The target was a Cof-like hydrolase family protein from Lacticaseibacillus.

Target sequence: MDGTLLDETGRVRDSNAQKIKQSGLPLTLVSARSPKEMQEAITALDLRGPQIAYNGGMIFEPLATGRKILSALPMPTTSAKQIITDIIERFPSTSVSYYDGADWYAERMDDNLRGEIAVSRLMPTFAPYQEVFERPRRIMKIMLIDFDASVMAQIHDFFATHDFPGINARSSNAAWLEITSAEAEKSRGIKHVLETEHLDTKDVAAFGDGQNDLPMLTMVGTPIVMANAAPAIKQVAKHITKSNVEDGVGYGMLHFLKA

Starting minibinder sequence: MRVIINVNYMLPPFDDDNDDLDPEIKARQFKEVMEFLPAFFDEVFKAAAEFKAQGLSNEEAQAKAKEIFQPKLVEELDKLLKELYERDRQ

All structures and outcomes described here were computed, and although plausible, they remain predictions untested by experiment.

The first candidate, with Asp15 to Ser, was predicted to match the starting design. In this binder loop, aspartate had hydrogen bonded to the backbone of target Met1, whereas serine only grazed Met1 and Asn173. The bond appeared dispensable, and the starting design remained the current lead.

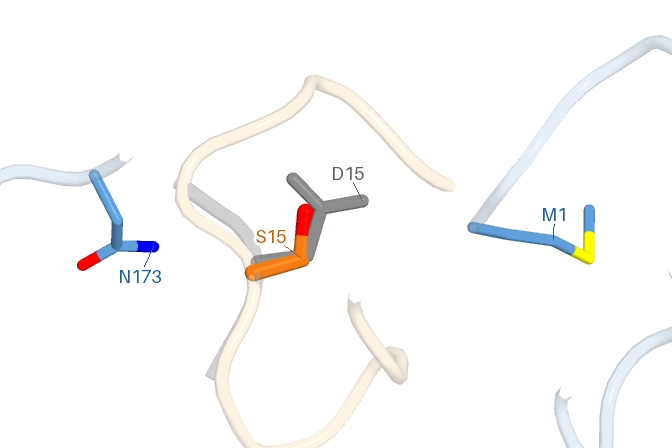
Asp15 to Ser near target Met1 and Asn173, with the old side chain gray, the new one orange and target residues blue. Each close-up shows one of several predicted models, with close polar atoms joined by dashes; some don't hold up in repeat predictions, and the text doesn't count them.

With Leu11 to Lys and Asp16 to Ala introduced, predicted affinity held steady. The binder loop gave up leucine's packing against target Ala118 and Val119 and aspartate's hydrogen bonds to Asn173 and Ala174. A new salt bridge from binder Glu59 to target Arg137 may have compensated. Neither replacement was kept.

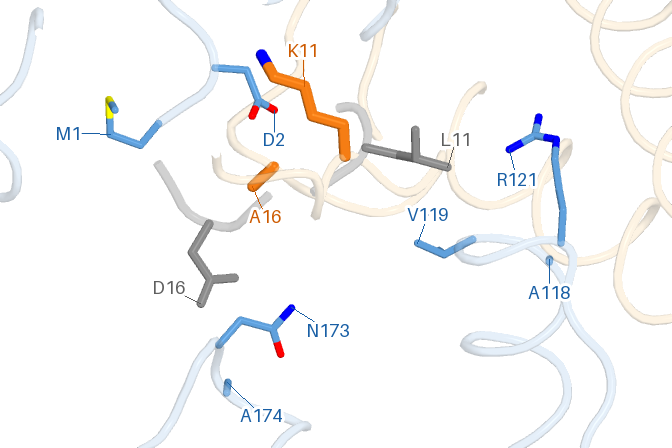
Leu11 to Lys and Asp16 to Ala near target Ala118, Val119, Asn173 and Ala174.

The Phe41 to Tyr variant was modelled to bind more tightly than the current lead, and took its place. Both rings, on the binder's first helix, lay against target Met109, Ile117, Met123 and Phe126. The added hydroxyl showed no hydrogen bond to the target, so local contacts did not explain the gain, although several shifted in the binder's loop.

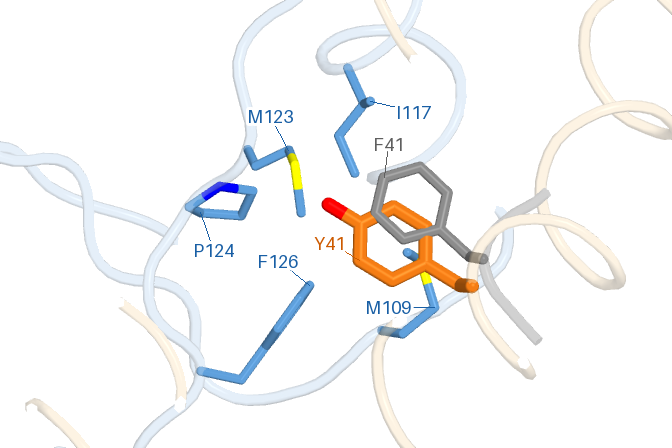
Phe41 to Tyr among target Met109, Ile117, Met123 and Phe126.

The computed effect of Phe14 to Asn with Gln62 to Val was severely detrimental, and both were discarded. In the loop, Phe14 had rested against target Gly115, Val119, Phe147 and Trp176. On the second helix, Gln62 had met target Thr125 and Phe126, hydrogen bonding to the latter's backbone. The candidate could not be placed reliably, so loss of these contacts was only a plausible cause, and neither replacement could be singled out.

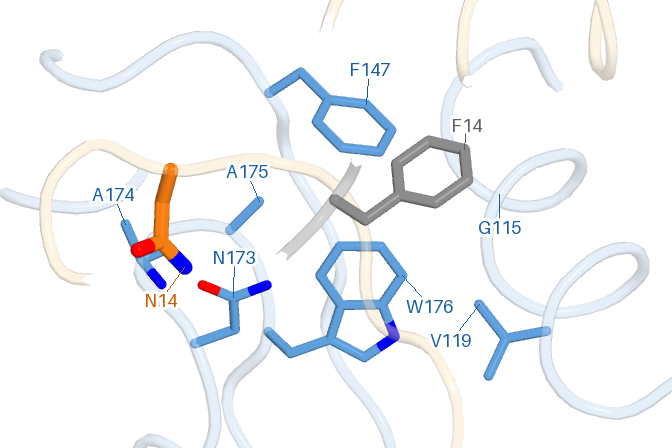
Phe14 to Asn, laid onto the earlier design's pose, near target Gly115, Val119, Phe147 and Trp176.

The binder with Val3 to Leu and Leu77 to Tyr was predicted to equal the current lead. On the binder's strand, leucine kept valine's hydrophobic neighbors and also reached target Leu257. On the second helix, tyrosine added target Ile117 to the existing contacts with Ala118 and Arg121. Both sites seemed to accept more bulk, but the pair was not adopted.

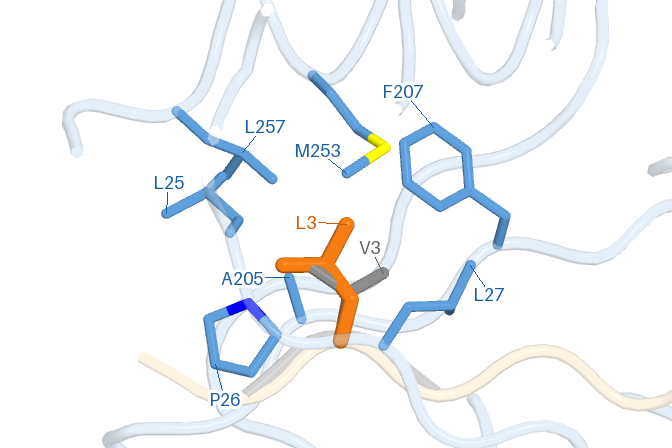
Val3 to Leu among target Leu25, Leu27, Phe207, Met253 and Leu257.

With Leu77 to Lys and Leu81 to Gln introduced, predicted affinity fell sharply. Lysine preserved the packing and gained a hydrogen bond to the backbone of target Ala118, but brought a positive charge close to target Arg121. Position 81, a helical turn away, made only glancing contact before and after. Charge repulsion would fit the earlier tolerance of uncharged tyrosine, though this rejected pair did not isolate it.

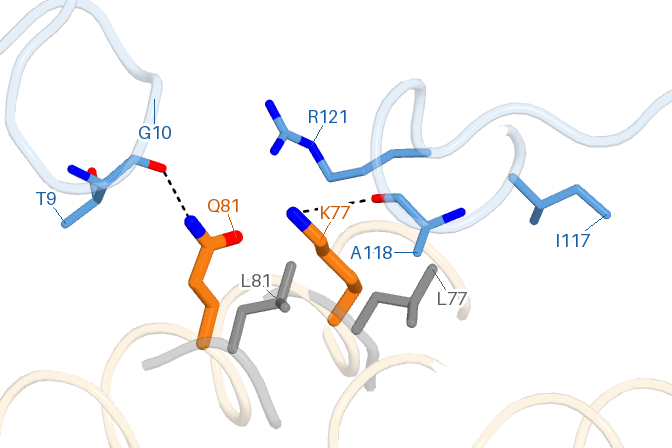
Leu77 to Lys and Leu81 to Gln near target Thr9, Ala118 and Arg121.

The variant carrying Ile5 to Trp and Phe14 to Ile formed a weaker predicted complex than the current lead and was dropped. Tryptophan maintained the strand's backbone bonds but exchanged contacts with target Thr4 and Phe207 for Leu29. Isoleucine at position 14 retained only target Val119. Both candidates lacking Phe14 had thus fared poorly, suggesting that its ring mattered, although each carried another replacement.

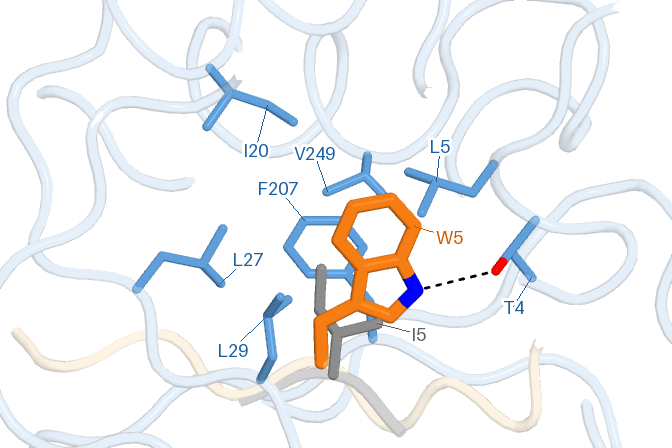
Ile5 to Trp among target Thr4, Leu5, Leu27, Leu29, Phe207 and Val249.

The effect of Asn6 to Gly with Leu81 to Ala on modelled binding was detrimental, and neither was retained. Asn6, on the strand, had hydrogen bonded to target Asp213 and packed against Met216, both of which glycine merely brushed. Alanine lost leucine's faint contact with target Arg121. Glycine's flexibility may have loosened the strand, but a cost from removing Leu81 could not be excluded.

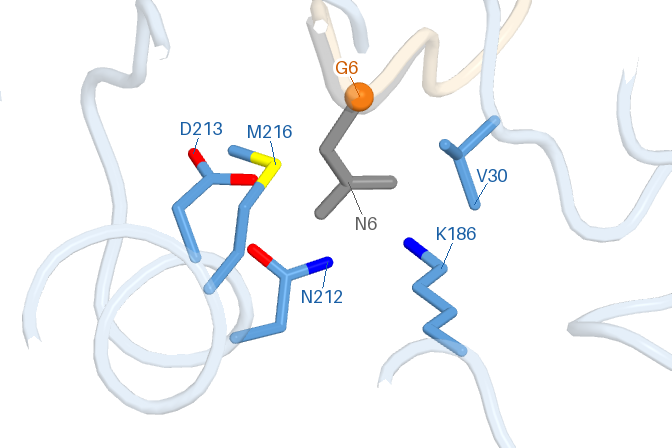
Asn6 to Gly near target Val30, Lys186, Asp213 and Met216.

The binder with Val3 to Ile and Tyr85 to Phe was predicted to outbind the current lead, and both replacements joined Tyr41. Isoleucine, whose branched shape suits strands, kept target Leu25, Leu27, Phe207 and Met253 and added Leu257. Phenylalanine, on the second helix, kept target Glu8 and added Thr9, while binder Arg89 gained a salt bridge to that glutamate. Leucine at position 3 had also reached Leu257 without a net gain, so that contact alone was not a clear explanation.

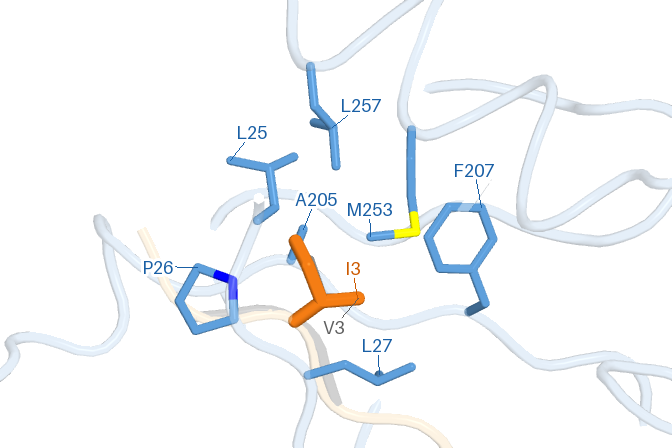
Val3 to Ile among target Leu25, Leu27, Phe207, Met253 and Leu257.

With Arg2 to Gln and Leu11 to Phe introduced, computed affinity fell, and the current lead stood. Glutamine preserved the strand's backbone pairing and the hydrogen bond to target Thr28, but lost the salt bridge to Glu197. Phenylalanine kept leucine's contacts and added target Arg121. Either the missing charge or the bulkier loop residue could have been responsible.

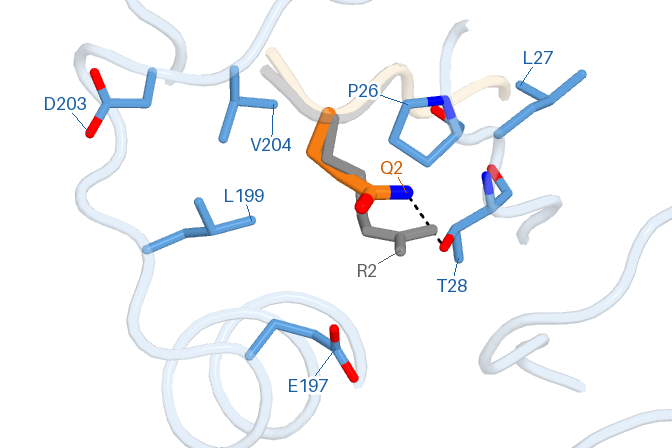
Arg2 to Gln near target Pro26, Thr28, Glu197 and Leu199.

The variant with Pro38 to Thr and Arg89 to Lys was expected to bind as tightly as the current lead. On the first helix, threonine replaced proline's packing against target Arg114 with a hydrogen bond. Near the binder's end, lysine did not sustain the salt bridge to target Glu8. These changes were either minor or offsetting, and were not carried forward.

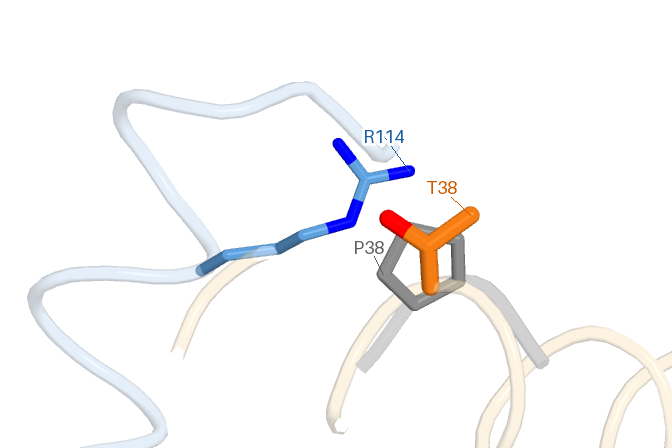
Pro38 to Thr beside target Arg114.

The predicted effect of Asn8 to Asp with Phe30 to Met was neutral. In the loop, aspartate kept the hydrogen bond to the backbone of target Ala32, added one to Ser31 and formed a salt bridge with Lys186. On the first helix, methionine lay against target Phe147 as phenylalanine had. The current lead was unchanged.

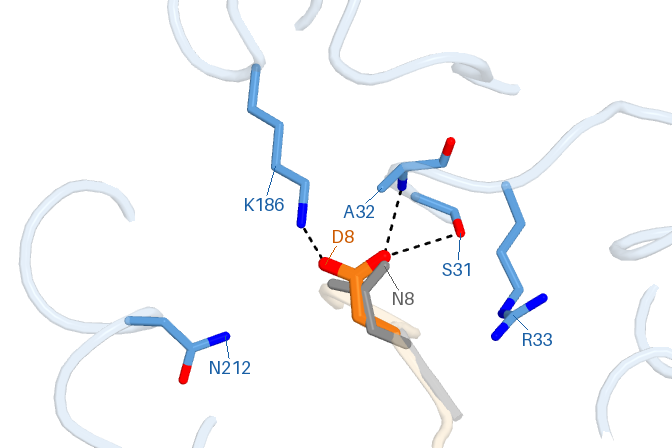
Asn8 to Asp near target Ser31, Ala32 and Lys186.

The binder with Asn8 to Asp alone also matched the current lead in predicted affinity and was set aside. The same bonds to target Ser31 and Lys186 appeared, making it unlikely that Met30 had masked a benefit. The cost of stripping water from a charged group may have cancelled their value.

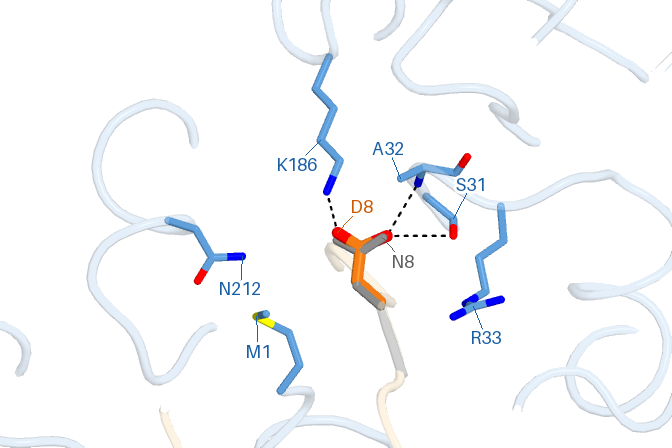
Asn8 to Asp near target Met1, Ser31, Ala32 and Lys186.

With Phe69 to Tyr introduced, modelled affinity held steady. Either ring, on the second helix, rested against target Met123, and the hydroxyl found no partner on the target. Phenylalanine was retained.

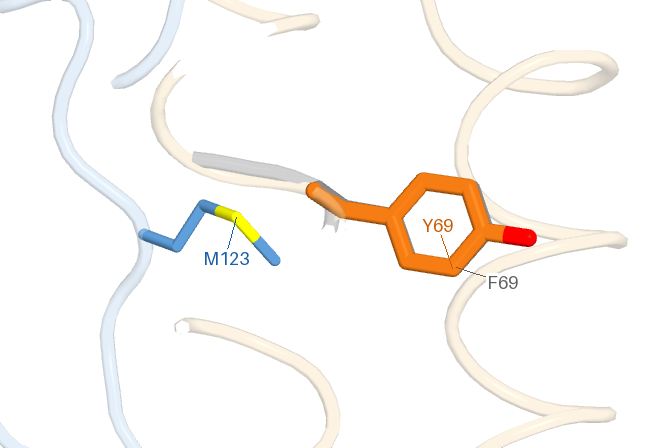
Phe69 to Tyr beside target Met123.

The Met34 to Val variant was predicted to bind less tightly than the current lead and was rejected. Methionine, on the first helix, had packed against target Arg114 and Gly115 while its backbone hydrogen bonded to the arginine. Valine kept only the packing against Arg114. Its shorter reach and poorer suitability for helices probably accounted for the decline.

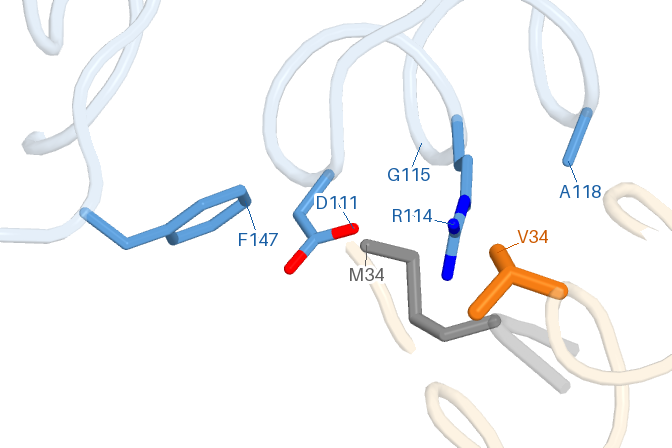
Met34 to Val near target Arg114 and Gly115.

The best design overall combined Val3 to Ile, Phe41 to Tyr and Tyr85 to Phe. It was predicted to outbind the starting design, and its interface was modelled with confidence.

Final sequence: MRIIINVNYMLPPFDDDNDDLDPEIKARQFKEVMEFLPAFYDEVFKAAAEFKAQGLSNEEAQAKAKEIFQPKLVEELDKLLKELFERDRQ

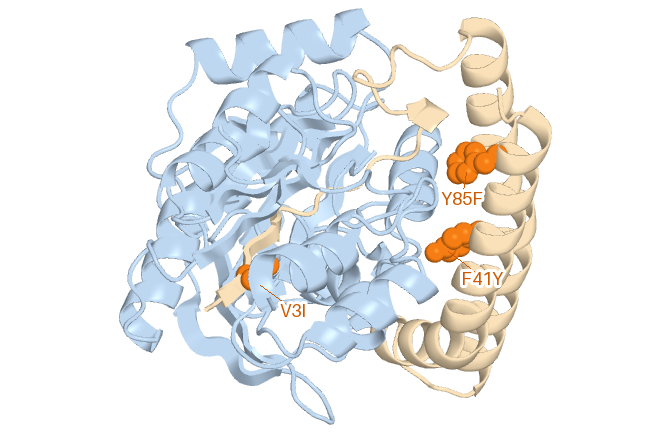
The final complex, with the target pale blue, the binder pale orange and side chains differing from the start as orange spheres.

Taken together, the predictions favored a binder whose strand paired with the target's strands, presenting branched hydrophobic side chains at positions 3 and 5, with Arg2 facing target Glu197 and Asn6 facing Asp213. Beyond the strand, they favored an aromatic ring at binder position 14 against target Phe147 and Trp176, a long, flexible methionine at 34, tyrosine at 41, an uncharged residue at 77, leucine at 81 and phenylalanine at 85. Only the preferences at 34 and 41 rested on single replacements. The predictions argued against valine at 34 and, more tentatively, against positive charge at 77 beside target Arg121, glycine or tryptophan at the strand positions tested, and loss of the ring at 14. Extra polar bonds at position 8 brought no predicted advantage.